# Designing a minibinder for a polar face of an L,D-transpeptidase

A surface rich in serine, threonine, asparagine and basic residues poses a chemical problem: water already satisfies these groups, and a binder must repay the cost of displacing it. Such a site, built from strands and loops with a few nonpolar side chains, was the target here. It belonged to an L,D-transpeptidase catalytic domain-containing protein from Actinomycetota.

Target sequence: MRKCLIVTLSLLLITASTGANALGPTNTGTGDRIVFDLSQQRVWLVNETKSVVHTYLVSGSKYPEHHNAGTYKVFSKSRKTTSYLGNATMNYMVRFQKGKNSNIGFHDLPLLRDGTYAQSEAQLGQRLSDGCVRQRLSNAKLLYDFAKVGTPVIVIE

The starting binder, a helical protein of 90 residues: KYSEEEIEEIEEDALNDLSVLGDFLKYLAKKHPEFSEFIKEGKRLLEEVVKGKDQKEIDAFKKKMAKIIKSDPELKKAYREFVLEQNGLN

The two are predicted to dock like this:
């Protein structure tokens, strides 16, 4: 008697982890703070007990010279702003690093004049911007509400 | 609540940011149209220095805008209102 071998073809879906790392990186100071990890393209919003409040992927600059490890602080915020070239609008801008003609900050995905976004949410985690740190809209709002002038921004490699 | 020193630092940093200066001109057009000559000339000069991409002209524009804003009491008041609103401090 032949044994009937049932071969099930399993489609293995490999999904990228979207889970937050509740522990966050060590040695990033104390108190309420923002941590930006350059190598992971990830932000942590950290409270003063060093518990991770919230973490998510971001898209920083495609040019390595625009982001340097170090300690910065929030010095201004804009609920809505337009790029100085006039070709994009952004929401929930939080500035932490001085630039030559336009300062660097966190914000949502830029909306172009043609009504399209500069990148998709699925691309977060890739270095795609010209200087600022792009975020999903909900996370940009969360960081904006979390931050005040003087909030530390710790940039790590 | 922010100190006067912290507010002044925000104001000074904004004068070095062309995007923030552009946002200020839009704010004035909506909230303070009485500054019409400043708004018109500021927008014109901003467009010129952005198009020209000459850093010396950009720096001169920033210094000119800062001087005008700081020297006109009514415009300086409107500038502080803008900075406070922009940062959610009002």
């Amino acid at each position: 008697m032949r044994k009937c071998l049932i071969v099930t073809l399993s489609l293995l879906l490999i999904t990228a982890s979207t889970g937050a790392n509740a522990l966050g990186p060590t040695n990033t100071g104390t108190g309420d703070r923002i941590v930006f990890d350059l190598s992971q393209q990830r932000v942590w919003l950290v409270n003063e007990t060093k518990s991770v409040v919230h973490t998510y992927l971001v898209s920083g600059s495609k040019y390595p010279e625009h982001h340097n490890a170090g300690t910065y602080k929030v010095f201004s915020k804009s609920r809505k702003t337009t790029s100085y070239l006039g070709n994009a609008t952004m929401n929930y801008m939080v500035r932490f690093q001085k630039g030559k003609n336009s300062n660097i900050g966190f914000h949502d995905l830029p909306l172009l004049r043609d009504g399209t976004y500069a990148q998709s949410e699925a691309q977060l985690g890739q270095r795609l911007s010209d200087g600022c740190v792009r975020q999903r809209l909900s996370n940009a709002k969360l960081l904006y509400d979390f931050a005040k002038v003087g909030t530390p921004v710790i940039v790590i490699e | 609540k922010y100190s006067e020193e912290e507010i002044e630092e925000i104001e000074e940093d904004a004068l070095n940011d062309l995007s923030v200066l552009g946002d200020f001109l839009k704010y004035l057009a909506k909230k303070h149209p009485e500054f019409s000559e400043f708004i018109k000339e500021g927008k014109r000069l901003l467009e010129e220095v952005v198009k020209g991409k000459d850093q010396k002209e950009i720096d001169a524009f920033k210094k000119k805008m800062a001087k005008i804003i700081k020297s006109d009491p009514e415009l300086k008041k409107a500038y502080r209102e803008f900075v406070l609103e922009q940062n959610g401090l009002n």

Every structure and outcome below was a computed view of the interface, never a laboratory measurement. Each round made replacements in the parent, meaning the best binder up to that point.

## The binder's first two helices and their connecting loop

Round 1 introduced Glu6Thr in helix 1 and Gly22Leu in helix 2, where neither original residue had a steady target contact. What followed was an enhancement of predicted binding. Thr6 grazed the target's Val149, and Leu22 rested against its Thr82. Leucine may have added contact while steadying the helix better than glycine, though the credit could not be divided. Both replacements entered the parent.

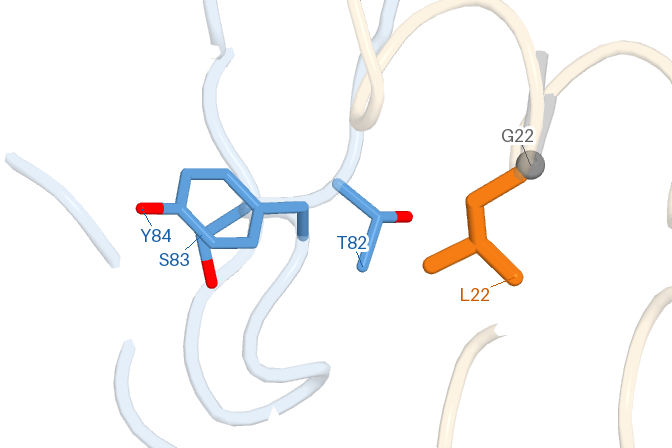
Gly22Leu beside target Thr82, Ser83 and Tyr84, with the old side chain gray, the new one orange and the target's residues blue. Only one of the repeated predictions is pictured each time, with dashes for its possible hydrogen bonds; the description keeps to bonds found in a majority of the models.

Round 2 combined Asp17Leu and Lys26Phe. Asp17, in the loop, had formed a salt bridge with target Arg95, touched Ser102 and hydrogen-bonded to the backbone and side chain of Asn103. Lys26 had hydrogen-bonded to target Thr82. With these replacements, binding was predicted to weaken greatly. No reliable arrangement of the complex emerged, plausibly because nonpolar side chains could not satisfy those polar partners. The parent was retained.

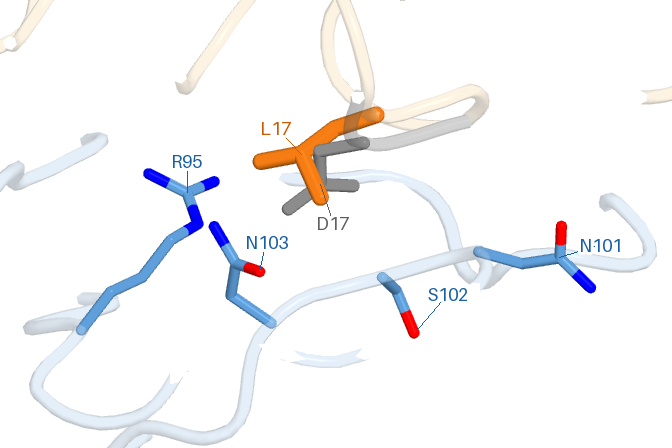
Asp17Leu with target Arg95, Asn101, Ser102 and Asn103.

Round 3 tested Tyr2Phe and Leu18Tyr. Tyr2 had touched target Val149 and hydrogen-bonded to its backbone. Leu18 had lain against target Tyr84 and Asn101, sharing a backbone hydrogen bond with the latter. Carrying this pair, the binder was expected to attach far less firmly. Phe2, lacking a hydroxyl, lost its hydrogen bond, while Tyr18 kept the backbone bond but no longer nestled against Asn101. Binder Val50 lost target Tyr84, and binder Lys62 its bond to the Asn101 side chain, suggesting that the ring disturbed its neighbors. New hydrogen bonds to target Ser102 did not compensate.

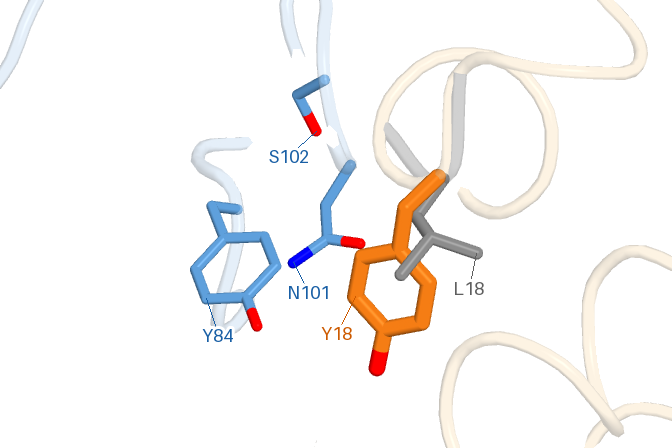
Leu18Tyr with target Tyr84, Asn101 and Ser102.

Round 4 brought Asp23Asn and Lys26Glu to helix 2. Asp23 had hydrogen-bonded to target Thr81 and the Thr82 backbone, and Lys26 to Thr82 itself. The modelled hold on the target became looser. Asn23 bonded instead to the backbone of target Lys80, and Glu26 only brushed Thr82. Losing the bonds to the threonines probably outweighed a new contact between binder Asn87 and target Val149.

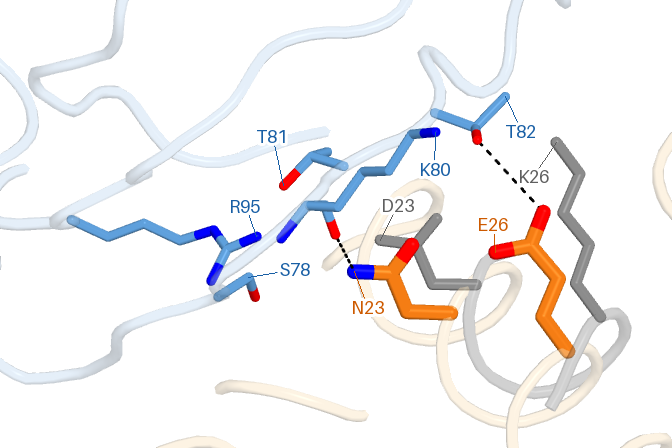
Asp23Asn and Lys26Glu near target Lys80, Thr81, Thr82 and Arg95.

## Around the target's Tyr84 and Asn101

Round 5 paired Asp17Leu with Gln55Phe. Asp17 had engaged target Arg95, Ser102 and Asn103, while Gln55, in helix 4, had touched target Lys100 and hydrogen-bonded to Asn101. The pair pushed predicted binding sharply downward, and again the binder could not be placed with confidence. The replacement shared with round 2 cast suspicion on Asp17Leu, although it was never tested alone.

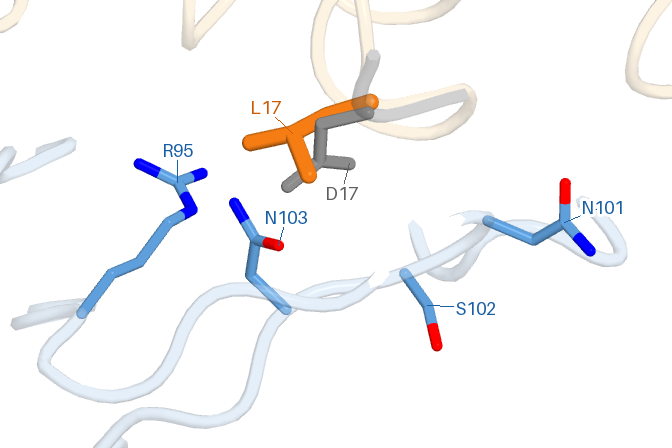
Asp17Leu among target Arg95 and residues Asn101 to Asn103.

Round 6 made Leu18His and Leu22Lys, changing the leucine that met target Tyr84 and Asn101 and the one that met Thr82. The prediction, in short, was much worse binding. Both new residues kept the same partners, so the contacts did not explain the drop. Partly burying more polar side chains may have carried a cost.

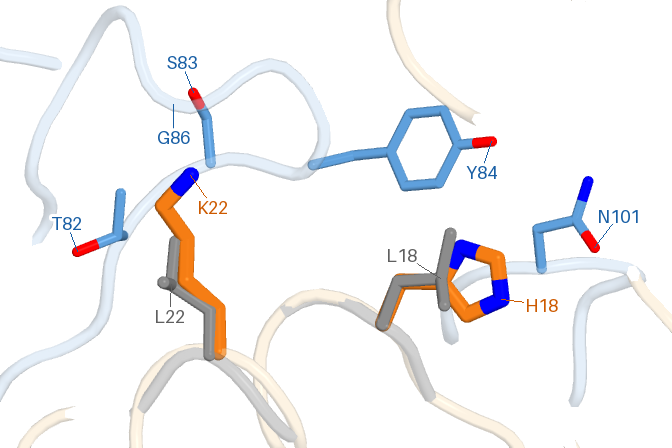
Leu18His and Leu22Lys with target Thr82, Ser83, Tyr84 and Asn101.

Round 7 introduced Ser19Met and Gln55Trp. Ser19, in helix 2, had hydrogen-bonded to the backbone of target Thr82 and Tyr84, and Gln55 to Asn101. A large impairment of computed binding followed. Met19 touched target Ser83, Tyr84 and Ser102, and Trp55 lay against Lys100 and Asn101, but neither preserved the hydrogen bonds. Binder Lys62 also lost its bond to the Asn101 side chain. Added bulk seemed a poor substitute for well-placed polar groups.

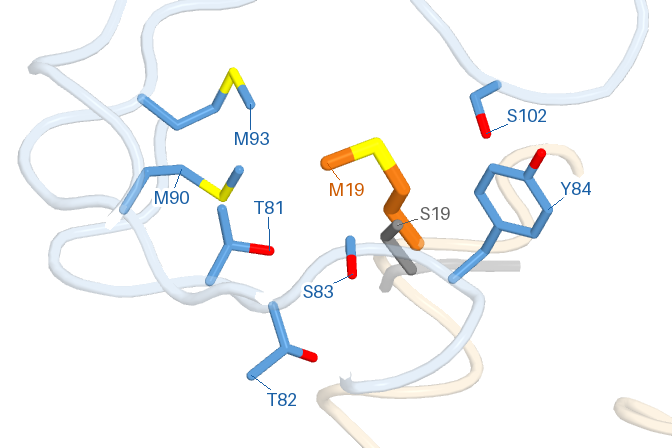
Ser19Met with target Thr82, Ser83, Tyr84 and Ser102.

Round 8 tried Ser19Tyr and Leu22Tyr, replacing the backbone-bonding serine and the leucine beside target Thr82. Once these were introduced, modelled binding weakened markedly. Tyr19 spread across target Thr81, Ser83, Tyr84 and Ser102, and Tyr22 reached Thr82 and Tyr84. However, the serine's bonds vanished and binder Asp23 let go of Thr81. Tyrosine's hydroxyl probably sat too far out to stand in for serine's.

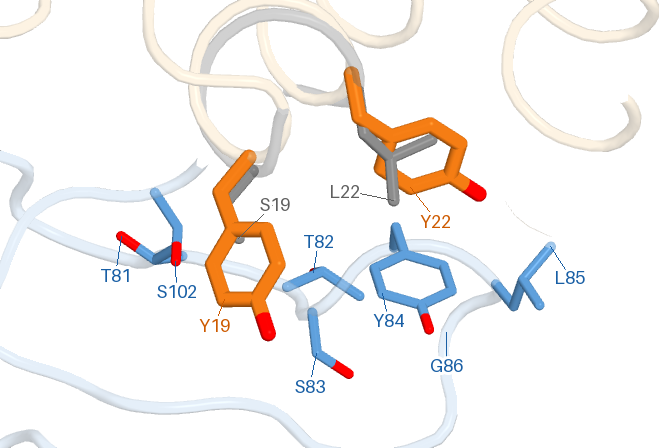
Ser19Tyr and Leu22Tyr along target Thr81 to Gly86, with Ser102.

## The Val149 flank and the neighboring polar contacts

Round 9 combined Ile10Phe in helix 1 with Asn87Leu in helix 5. Ile10 had leaned on target Val149, while Asn87 had touched target Ser76 and hydrogen-bonded to the Lys77 backbone. This binder was predicted to attach less firmly. Phe10 met Ser76 instead, Leu87 merely skimmed Val149, and binder Gln86 lost its close fit against target Ser78. Giving up both a nonpolar fit and a bond to the strand likely contributed.

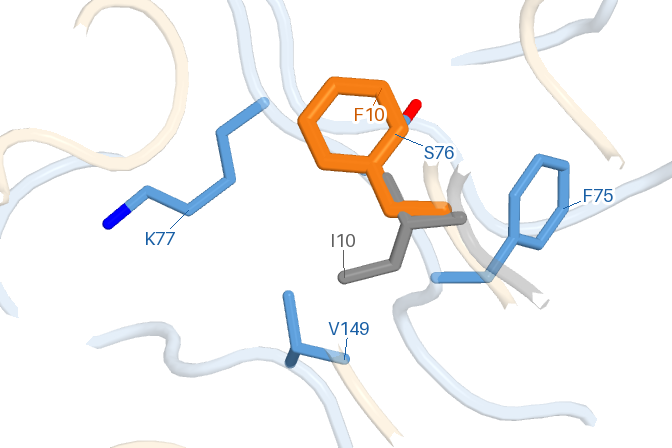
Ile10Phe with target Phe75, Ser76, Lys77 and Val149.

Round 10 tested Tyr2Arg and Lys62His. Tyr2 had bonded to the backbone of target Val149, and Lys62, in helix 4, to target Asn101 and the Lys100 backbone. The predicted effect was a looser hold. Neither new residue kept a steady target contact. Histidine was perhaps too short, and flexible, charged arginine a poor match for valine.

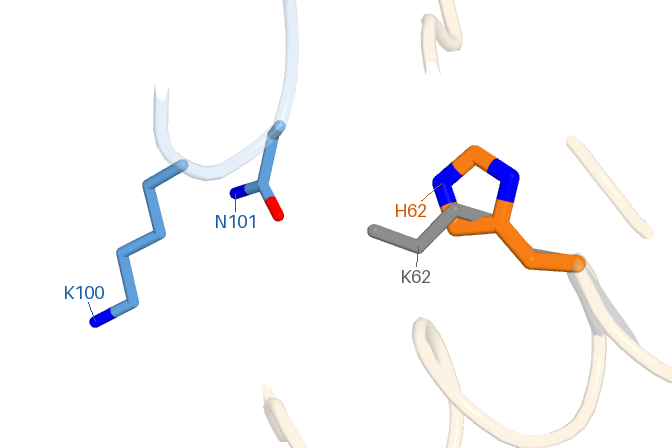
Lys62His near target Lys100 and Asn101.

Round 11 made Ile10Asn and Ser19Ile, at the contacts with target Val149 and with the Thr82 and Tyr84 backbone, respectively. Together they drove computed binding steeply downward, leaving no trustworthy model of the complex. Either mismatch could have been responsible: an amide facing valine, or a branched hydrocarbon facing polar backbone.

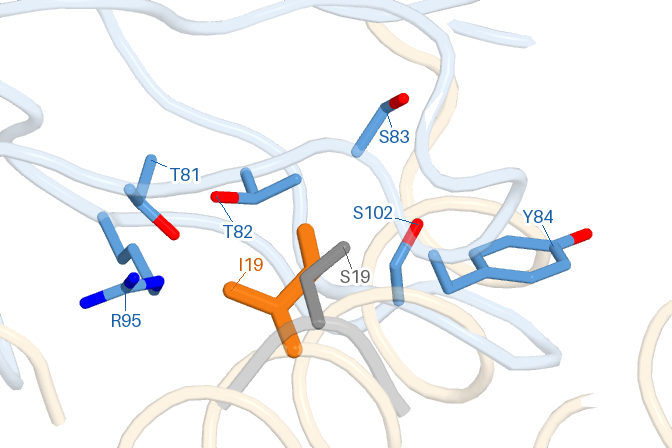
Ser19Ile, laid onto the parent's pose, with target Thr82, Ser83, Tyr84 and Ser102.

## Around the target's Arg95 and its neighboring strand

Round 12 introduced Val20Leu in helix 2 and Ile58Met in helix 4. The old residues had only grazed target Arg95 and Asn101, respectively. Here the forecast was better binding. Leu20 settled against Arg95, while Met58 lightly touched target Tyr84 and Asn101, and binder Gln86 fitted less closely against target Ser78. Leucine's extra reach may have covered arginine's hydrocarbon stem, though neither replacement was isolated. Both were carried into the new parent.

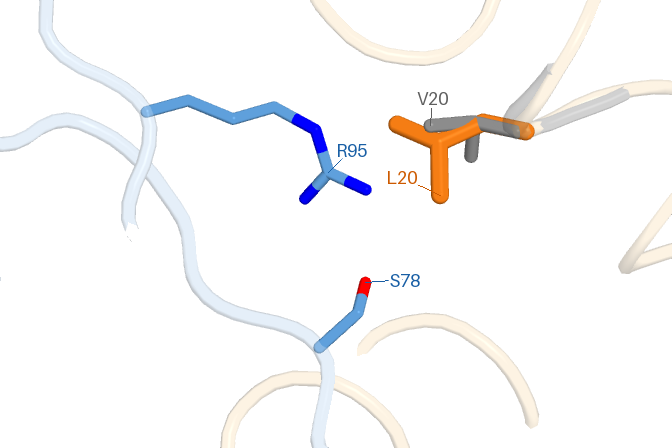
Val20Leu with target Ser78 and Arg95.

Round 13 paired Val50Ile with Asn87Tyr. Val50, in helix 3, had contacted target Tyr84 and Leu85, and Asn87 had touched Ser76 and bonded to the Lys77 backbone. The result was a severe impairment of predicted binding. Ile50 kept its partners, and Tyr87 touched Ser76 without the hydrogen bond. Binder Asp13 lost target Phe75, although binder Gln86 gained contacts with target Ser78 and Lys80. As in round 9, the missing asparagine bond was a plausible cause, but crowding by isoleucine could not be excluded.

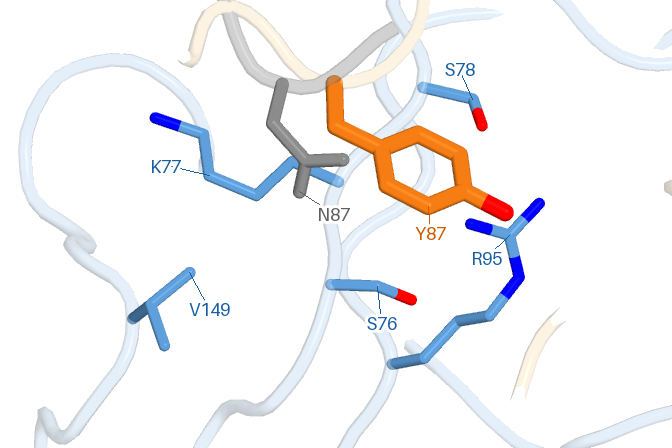
Asn87Tyr with target Ser76, Lys77, Ser78 and Val149.

## Facing the target's Phe75 and Lys98

Round 14 tried Asp13Asn and Leu22Gln. Asp13, in helix 1, had touched target Phe75 and formed a salt bridge with Lys98, while Leu22 had met Thr82. With these introduced, binding was predicted to stay about the same. Asn13 kept Phe75 without the salt bridge. Gln22 bonded to the backbone of target Thr82 and Ser83, while binder Asp23 and Lys26 lost their bonds to Thr82. Gains and losses may have cancelled, and the parent stood.

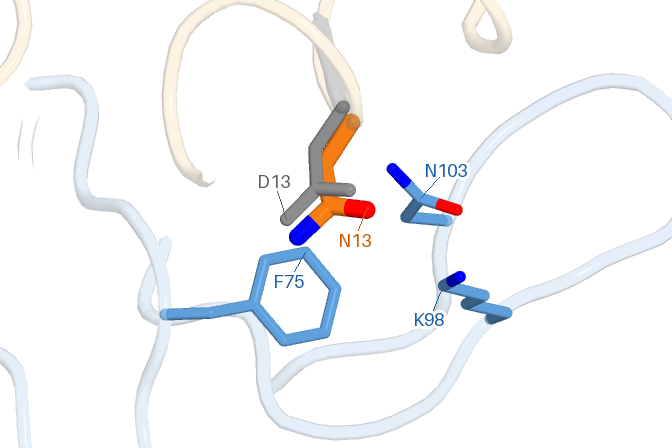
Asp13Asn with target Phe75, Lys98 and Asn103.

Round 15 combined Asp13Ser, at the same Phe75 and Lys98 contact, with Asp72Asn, in a loop lacking steady target contact. The variant was expected to attach about as firmly as the parent and was not adopted. Ser13 touched Phe75 and bonded through its backbone to target Asn103, Asn72 remained unengaged, and binder Leu22 lost target Thr82. The salt bridge again appeared dispensable.

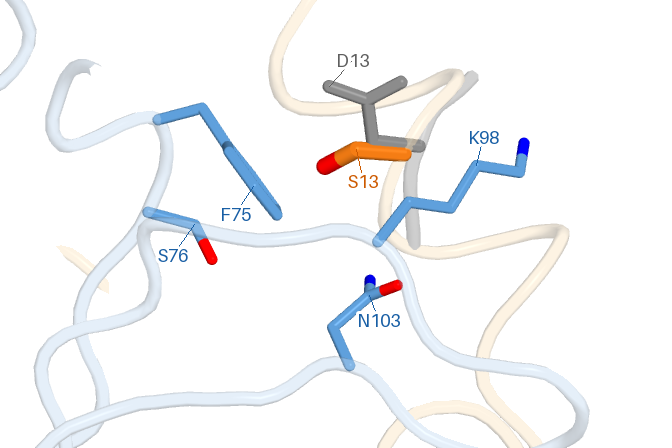
Asp13Ser with target Phe75, Ser76, Lys98 and Asn103.

Round 16 joined Asp13Ser, again at the Phe75 and Lys98 contact, to Leu46His in helix 3, where leucine had no steady target partner. The computed hold was far looser, and no dependable pose was found. Because Ser13 had just been tolerated, Leu46His was the likelier cause, perhaps by disturbing the packing of the binder's own helices.

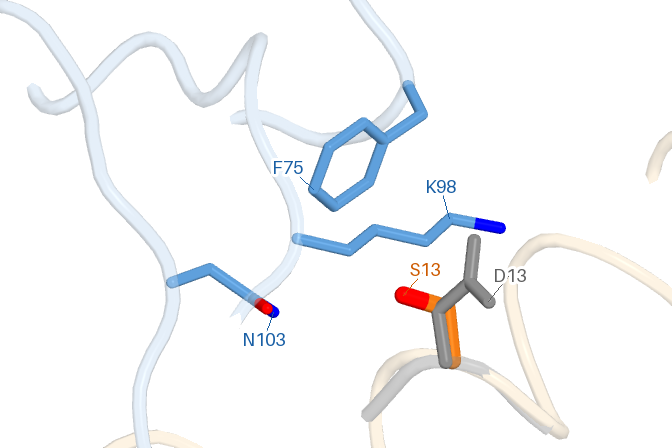
Asp13Ser near target Phe75, Lys98 and Asn103.

## What this target wants from a binder

The best design came from round 12 and carried Glu6Thr, Val20Leu, Gly22Leu and Ile58Met. Its interface was confidently modelled, and its predicted binding was far better than the starting binder's.

Final sequence: KYSEETIEEIEEDALNDLSLLLDFLKYLAKKHPEFSEFIKEGKRLLEEVVKGKDQKEMDAFKKKMAKIIKSDPELKKAYREFVLEQNGLN

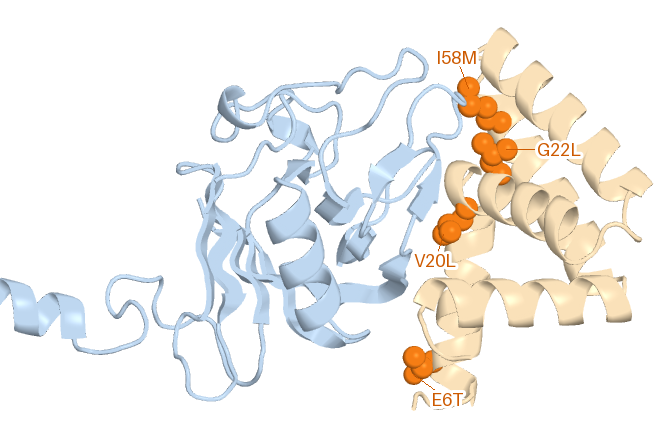
The whole final complex, with the target pale blue, the binder pale orange and the side chains that differ from the start as orange spheres.

Since replacements came in pairs, preferences at single positions remained inferences. The predictions favored a central stretch with an acid at binder position 17 facing target Arg95 and Asn103, leucine at 18 against Tyr84 and Asn101, and a small hydroxyl at 19 for the Thr82 and Tyr84 backbone. Around it, they favored keeping the binder's hydrogen-bonding Tyr2, Asp23, Lys26, Gln55, Lys62 and Asn87, along with its aliphatic Ile10, Val50 and Leu46.

Predicted gains accompanied moderately larger side chains at underused positions, namely Leu20, Leu22 and Met58, while position 13 tolerated small neutral polar residues. The predictions disfavored rings at 18, bulk at 19, and trading established hydrogen bonds for nonpolar surface.